# Designing a minibinder for an arginine-rich face of DnaK

The site on this target, annotated as the bacterial molecular chaperone DnaK, posed a problem of mixed chemistry. Its helices are crowded with flexible, positively charged side chains, among which lie a glycine and an isoleucine. A binder must accommodate both charged and nonpolar surface within a few helical turns.

Target sequence: MADDLTDAQHDALADKLHALEAALEAQLGSATGDGRPVALDTAFGRVSRVDAIQQQQMVKATRHRAQGRLIQVRAALDRVAAGDYGDCARCGDPIGFGRLDARPETPLCVGCQGEAEARRR

Starting minibinder, 78 residues: SYEDAIEALEEEVRKGHVKVSDELLEAFRERLKDPEFQAEFDRIVEEGKDEYGLSEKQAQVFAAQVMLELIEEEEAAQ

The predicted pose of the binder on its target:
Amino acid sequence: MADDLTDAQHDALADKLHALEAALEAQLGSATGDGRPVALDTAFGRVSRVDAIQQQQMVKATRHRAQGRLIQVRAALDRVAAGDYGDCARCGDPIGFGRLDARPETPLCVGCQGEAEARRR
Amino acid sequence: SYEDAIEALEEEVRKGHVKVSDELLEAFRERLKDPEFQAEFDRIVEEGKDEYGLSEKQAQVFAAQVMLELIEEEEAAQ
Repeated sequence: MADDLTDAQHDALADKLHALEAALEAQLGSATGDGRPVALDTAFGRVSRVDAIQQQQMVKATRHRAQGRLIQVRAALDRVAAGDYGDCARCGDPIGFGRLDARPETPLCVGCQGEAEARRR
Repeated sequence: SYEDAIEALEEEVRKGHVKVSDELLEAFRERLKDPEFQAEFDRIVEEGKDEYGLSEKQAQVFAAQVMLELIEEEEAAQ
């Protein structure tokens, strides 16, 4: 059974969440150009048309992942403000510092995360 | 419901978490009447739940943000 967070652990994780929020917001802002693909010009020059299409699809997928993470981060910050950060959003059990230190935005304990993944189509 | 999704999006706009013009929000409301747009929105809601462990409400906000960017890209291409 995972232990509750200490005050120091809680505060450190809240700081991590704020930093992560800022980083994800910056990532999403820099990825939204004026309708053109995100800067694919590199020190090696422009890619071919086929490679550009494939890279644009990878950029969109990466951006979607960042959007999902940002929502998780903001939900976690709401829980920090409400005083119930650190508990699994599904079952209420403590998530534990080790898991939160690696991924402070995670909403689920290991058990509930495993059940969610098992329900994939 | 799609009405629930719009309410969830509007709440995130009020919090300052999502920046969307009134014009873009209205376009989103209108596009949600289109069955093909609905199907893509629903698919992305499921992606949010499956990939990120999001609640229904959170997944609706995720899907709304993705679809708002789609609308902007389409308008920029015209």

All structures here were computed, and each outcome reflects how a structure prediction model rated the interface, not a measurement. Every mutant was made from, and compared with, the reference, meaning the best design up to that point. Mutations always refer to the binder.

## The Arg63 edge and the Ile71 patch

Glu69Asn left predicted binding about the same. In the binder's fourth helix, Glu69 had formed a salt bridge with the target's Arg63 and a hydrogen bond with its Gln67. Asparagine kept the hydrogen bond and rested against Arg63, suggesting that a neutral polar group could serve here.

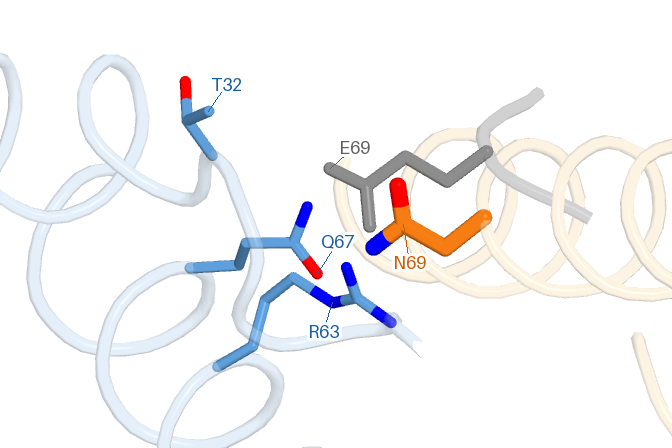
Glu69Asn near Arg63 and Gln67, with the old side chain in gray, the new one in orange and target residues in blue. In every panel, a dashed line is a polar contact in that particular model; a bond that most other predictions lack is treated as absent in the text.

Leu54Arg was predicted to impair binding severely. Leu54, in the loop before the fourth helix, had lain against the target's Ile71. The model could not place the mutant reliably, but a positive charge is plausibly a poor fit for a nonpolar patch flanked by arginines.

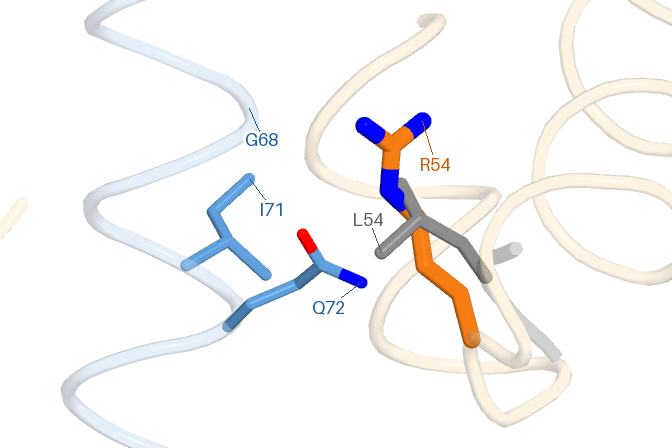
Leu54Arg with the target's Gly68, Ile71 and Gln72.

Leu54Phe was predicted to stabilize the complex greatly and became the reference. Where leucine had reached only Ile71, the ring also covered the target's Gly68 and Gln72. Glycine has no side chain, so it probably leaves room for a flat ring to settle against the helix. Binder Glu69 also gained a hydrogen bond to target His64.

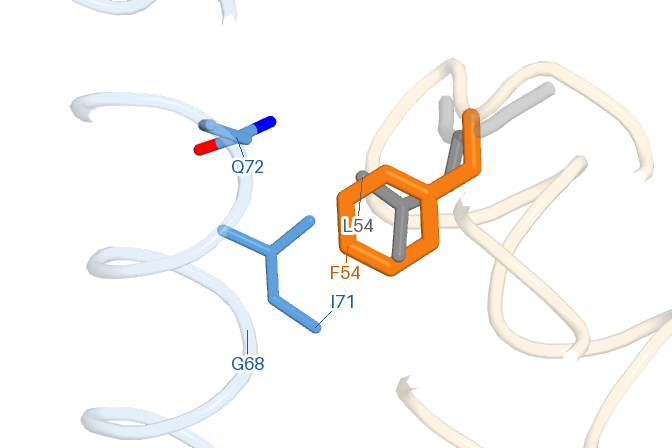
Leu54Phe with the target's Gly68, Ile71 and Gln72.

Phe54Asp was far less likely to bind, by the model. The ring that had spanned Gly68, Ile71 and Gln72 was gone, and no dependable binding geometry emerged. Since charges of either sign fared badly, this position appeared to need a nonpolar surface.

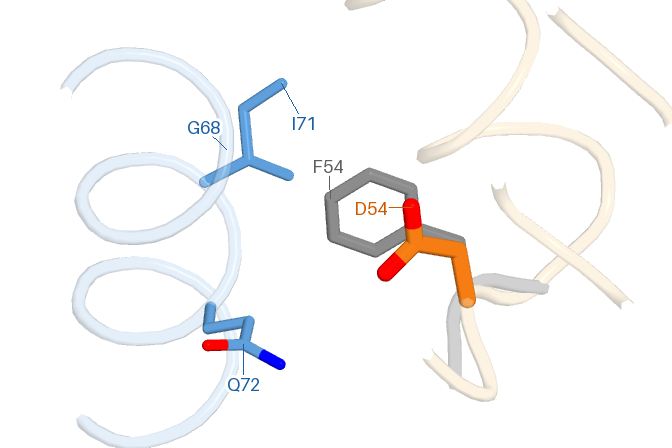
Phe54Asp, laid onto the earlier design's pose, with the target's Gly68, Ile71 and Gln72.

Glu69Asp made no appreciable difference to the calculation. The shorter acid lost the hydrogen bonds to the target's His64 and Gln67 but still paired with Arg63, which may have been enough to hold this edge.

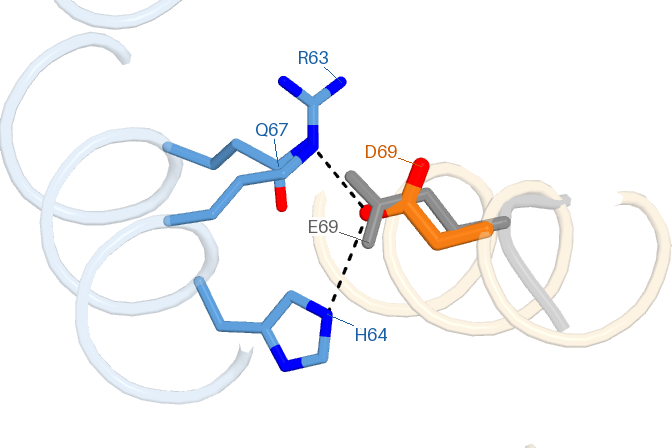
Glu69Asp with the target's Arg63, His64 and Gln67.

Phe62Tyr was neither favored nor disfavored. From the fourth helix, Phe62 had touched the target's Gln67, Gly68 and Ile71. Tyrosine lost Gln67 but still covered the nonpolar patch, and its hydroxyl found no partner on the target.

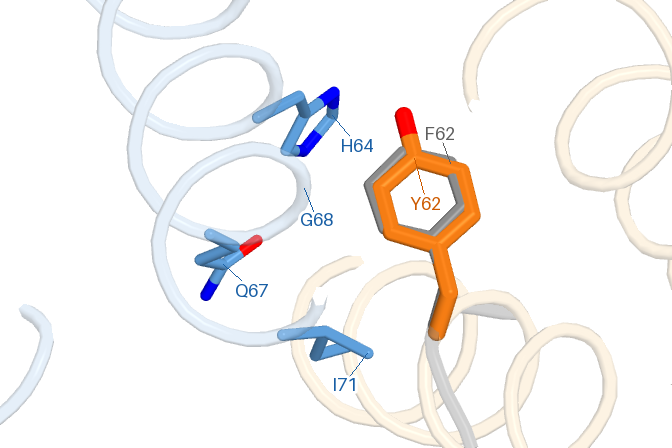
Phe62Tyr with the target's His64, Gln67, Gly68 and Ile71.

## The binder's third and fourth helices

Glu47Asp was predicted to improve binding and was carried forward alongside Phe54. Neither acid at this third-helix position made a lasting contact with the target. Elsewhere, binder Glu51 gained a salt bridge to target Arg65, while binder His17 lost its backbone hydrogen bond to Arg74, Phe54 left Gln72, and Glu73 lay less closely against Lys60. The effect was presumably indirect, and these shifts do not clearly explain it.

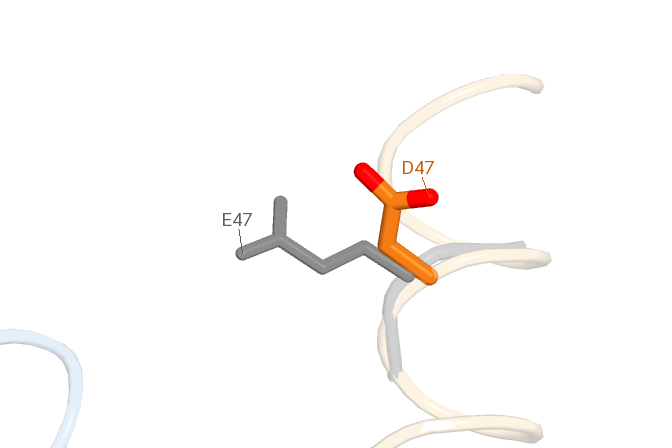
Glu47Asp, with no target residue close enough to be drawn.

Phe62Tyr, tried on the new reference, again left predicted binding essentially unchanged. The ring stayed on the target's Gly68 and Ile71 while losing His64 and Gln67. The bridge from binder Glu51 to Arg65 also disappeared, which cautions against crediting it with the preceding gain.

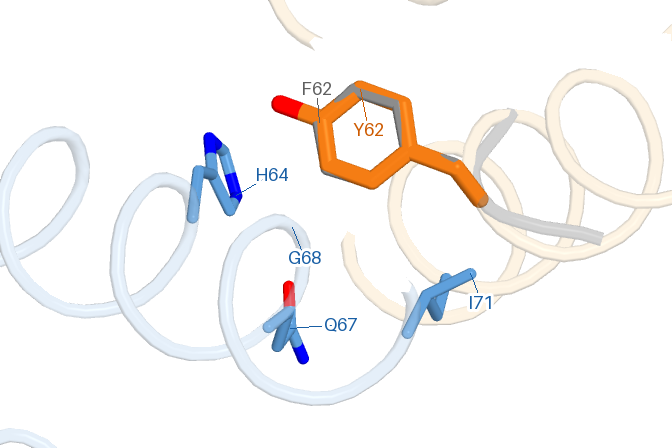
Phe62Tyr in the Asp47 background, with the target's His64, Gln67, Gly68 and Ile71.

Glu69Asp was also about as likely to bind as this reference, by the model. Aspartate retained the salt bridge to target Arg63 and, this time, the hydrogen bond to His64, giving up only Gln67.

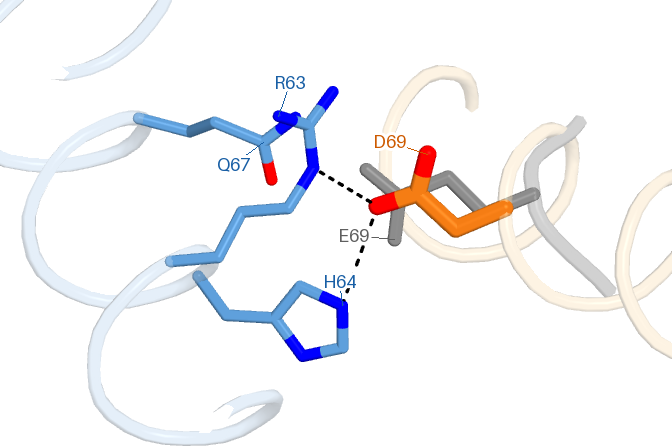
Glu69Asp in the Asp47 background, with the target's Arg63, His64 and Gln67.

Glu69Leu was strongly disfavored by the calculation. Leucine leaned on the target's Arg63 but could replace neither the salt bridge nor the hydrogen bonds to His64 and Gln67. Binder His17 and Phe54 recovered their earlier contacts with Arg74 and Gln72, and Glu51 lost Arg65. The likely cost was crowding polar target groups without offering them a partner.

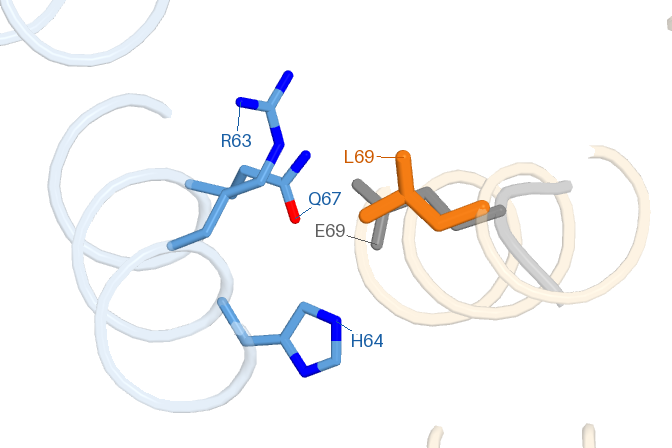
Glu69Leu with the target's Arg63, His64 and Gln67.

Glu69Gln was predicted to impair binding. The amide exchanged the salt bridge for a hydrogen bond to target Arg63 and lost His64 and Gln67. Missing charge may not be the whole reason, because asparagine had been tolerated in the starting design, where it kept its bond to Gln67.

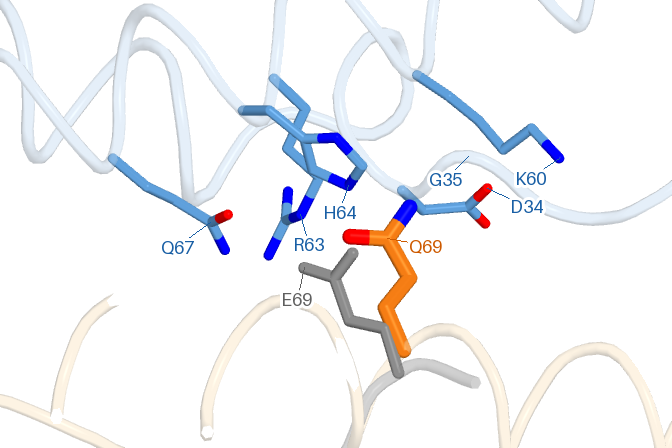
Glu69Gln with the target's Lys60, Arg63, His64 and Gln67.

Glu69Ile was predicted to destabilize the complex substantially. Like leucine, it merely touched the target's Arg63 and lost all of glutamate's polar interactions. Added contact from binder Phe54 to Gln72 and from Glu73 to Lys60 did not compensate, reinforcing the inference that position 69 needs polar chemistry.

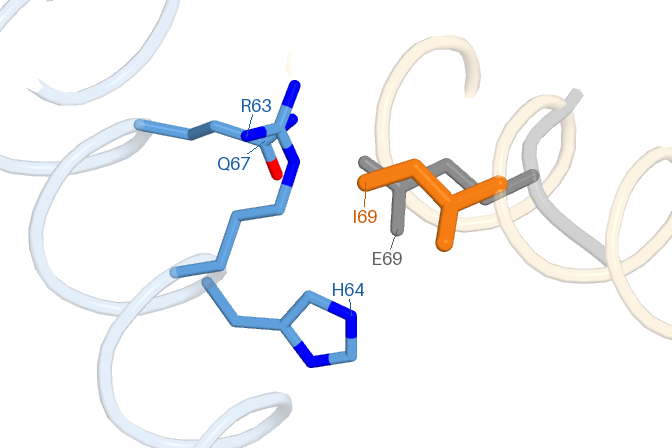
Glu69Ile with the target's Arg63, His64 and Gln67.

## The rim around Arg119 and Arg74

Asp50Ile had little effect on predicted binding. In the third helix, Asp50 had formed a salt bridge with the target's Arg119 and lain against Arg120. Isoleucine lost the bridge but stayed on Arg120, reached Glu117 and made a backbone hydrogen bond to Gln113, perhaps an even trade. Binder Glu51 lost its pairing with Arg65.

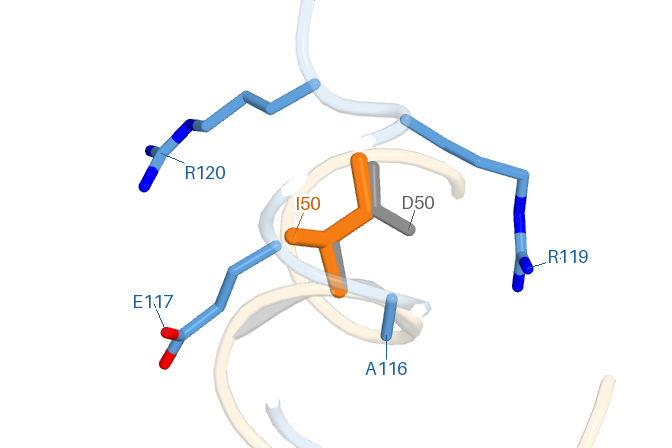
Asp50Ile with the target's Ala116, Glu117, Arg119 and Arg120.

With His17Arg, the calculation was likewise largely unmoved. This binder loop residue had rested on the target's Arg74. Arginine kept that contact and added a backbone hydrogen bond to it, along with a salt bridge to target Asp78. Repulsion from Arg74 may have offset these gains, and the Glu51 bridge to Arg65 was again absent.

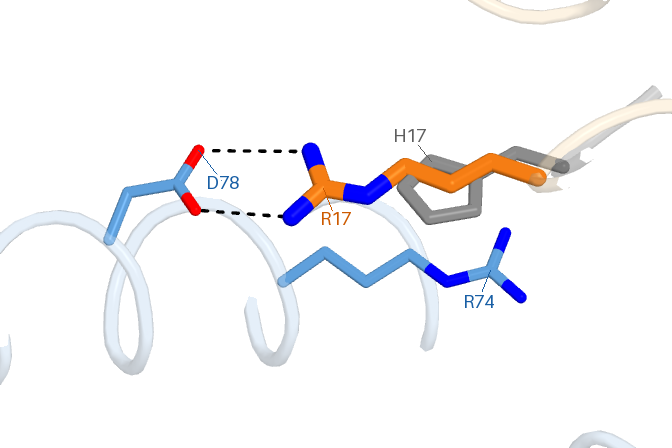
His17Arg with the target's Arg74 and Asp78.

Asp50Gln was much less likely to bind, by the model. It remained against the target's Arg120 but lost the Arg119 salt bridge, while binder Glu51 lost Arg65. Isoleucine had absorbed the same losses, so the difference may be that glutamine gained nothing in return.

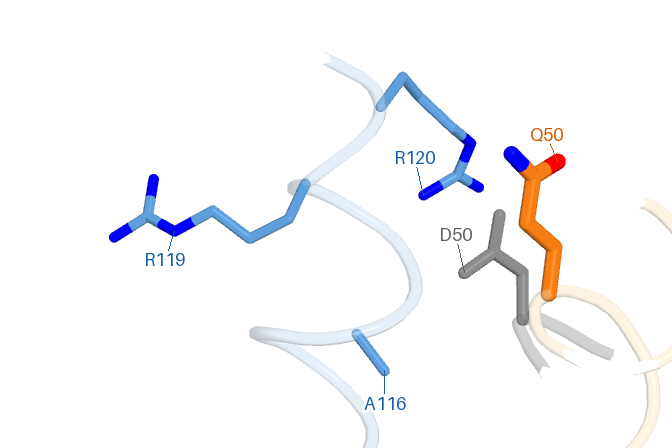
Asp50Gln with the target's Ala116, Arg119 and Arg120.

## The face from His64 to Gln72

Val66Ile was predicted to be neutral. Both branched side chains reached from the fourth helix to the target's His64, and the extra carbon picked up no new partner.

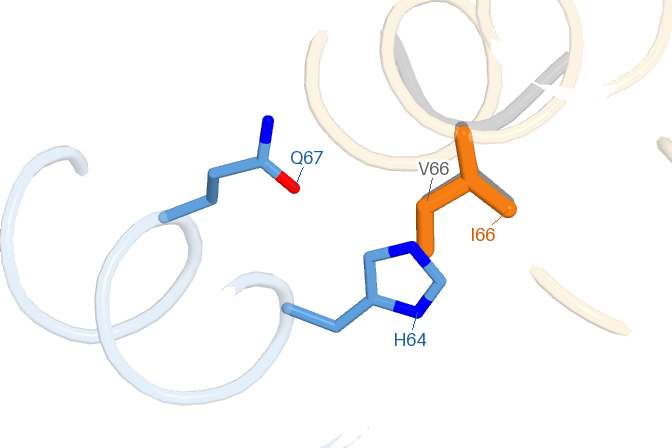
Val66Ile with the target's His64 and Gln67.

Phe54Leu, restoring the original residue, was disfavored by the calculation. Leucine touched the target's Ile71 and Gln72 but left Gly68, which the ring had covered. Binder Asp47 gained a salt bridge to Arg120 as Glu51 lost Arg65. The reversal supported the idea that covering Gly68 was phenylalanine's advantage.

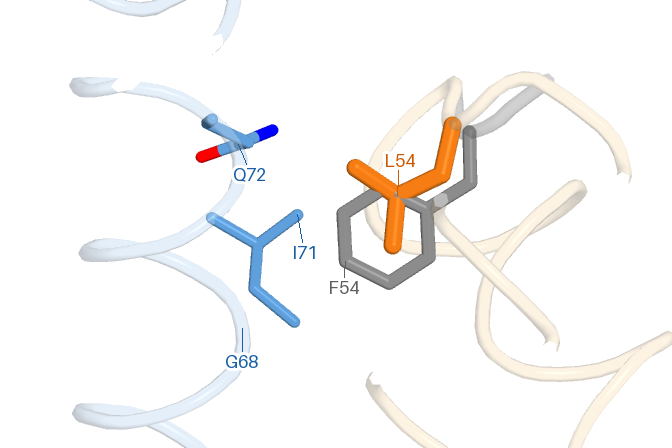
Phe54Leu with the target's Gly68, Ile71 and Gln72.

Tyr52Thr was predicted to impair binding sharply. From the third helix, Tyr52 had lain across the target's Gly68 and Gln72 and made a backbone hydrogen bond to Gln72. Threonine kept only that bond, suggesting that the ring's coverage mattered. Binder Phe54 regained Gln72, but Asp50 lost Arg120 and Glu51 lost Arg65.

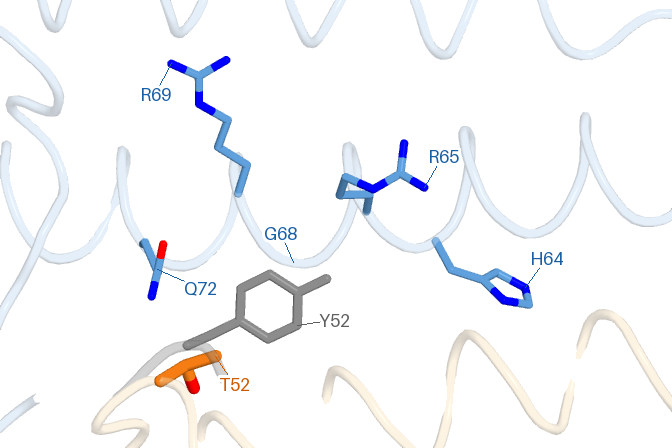
Tyr52Thr with the target's Arg65, Gly68, Arg69 and Gln72.

Tyr52Trp was also predicted to destabilize the complex, though less severely. Tryptophan kept tyrosine's contacts and extended to the target's Arg65 and Arg69, while binder Glu51 lost its bridge to Arg65. The contacts do not readily explain the decline, although the larger ring may have fitted awkwardly.

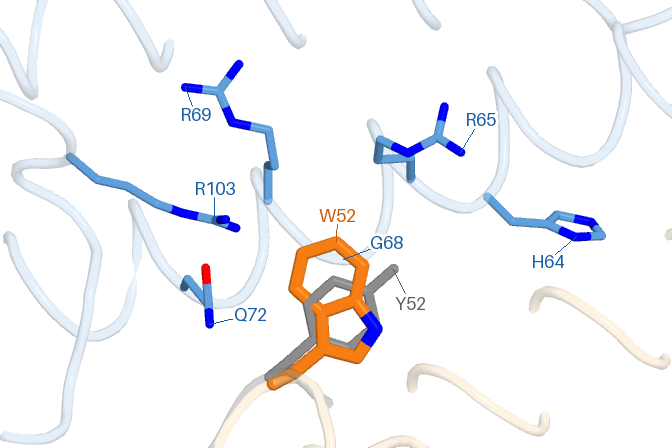
Tyr52Trp with the target's Arg65, Gly68, Arg69 and Gln72.

## What the site asks of a binder

The best design overall was Glu47Asp/Leu54Phe. It was far more likely to bind than the starting design, by the model, and its interface was predicted with confidence.

Final sequence: SYEDAIEALEEEVRKGHVKVSDELLEAFRERLKDPEFQAEFDRIVEDGKDEYGFSEKQAQVFAAQVMLELIEEEEAAQ

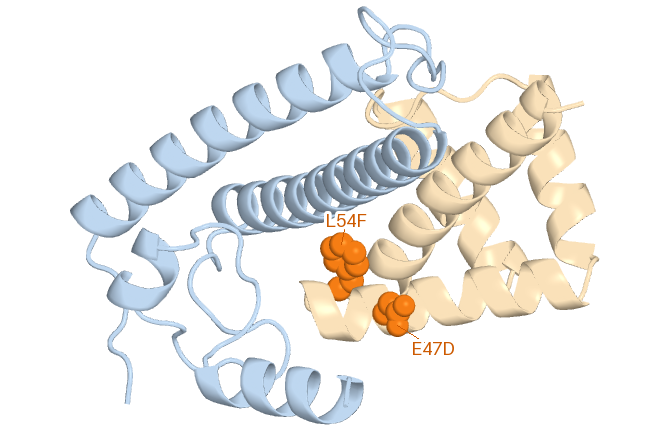
The final complex, with the target in pale blue, the binder in pale orange and the Glu47Asp/Leu54Phe side chains as orange spheres.

Above all, the predictions favored aromatic rings gathered around the target's Gly68, Ile71 and Gln72: tyrosine at binder position 52, phenylalanine at 54, and either at 62. Binder Gln58 also touched Ile71 but was never varied, and valine or isoleucine at 66 served equally against His64.

Around that center, the calculation favored a polar partner for the target's Arg63, with glutamate or aspartate at binder position 69, or asparagine in the starting background. Position 50 accepted either an acid paired with Arg119 or an isoleucine with compensating contacts. Aspartate was preferred at 47, for unclear reasons. Binder Glu51 and Glu73 paired with Arg65 and Lys60, but neither was tested directly.

The predictions argued against a charge at binder position 54, threonine or tryptophan at 52, leucine or isoleucine at 69, and glutamine at 50 or 69.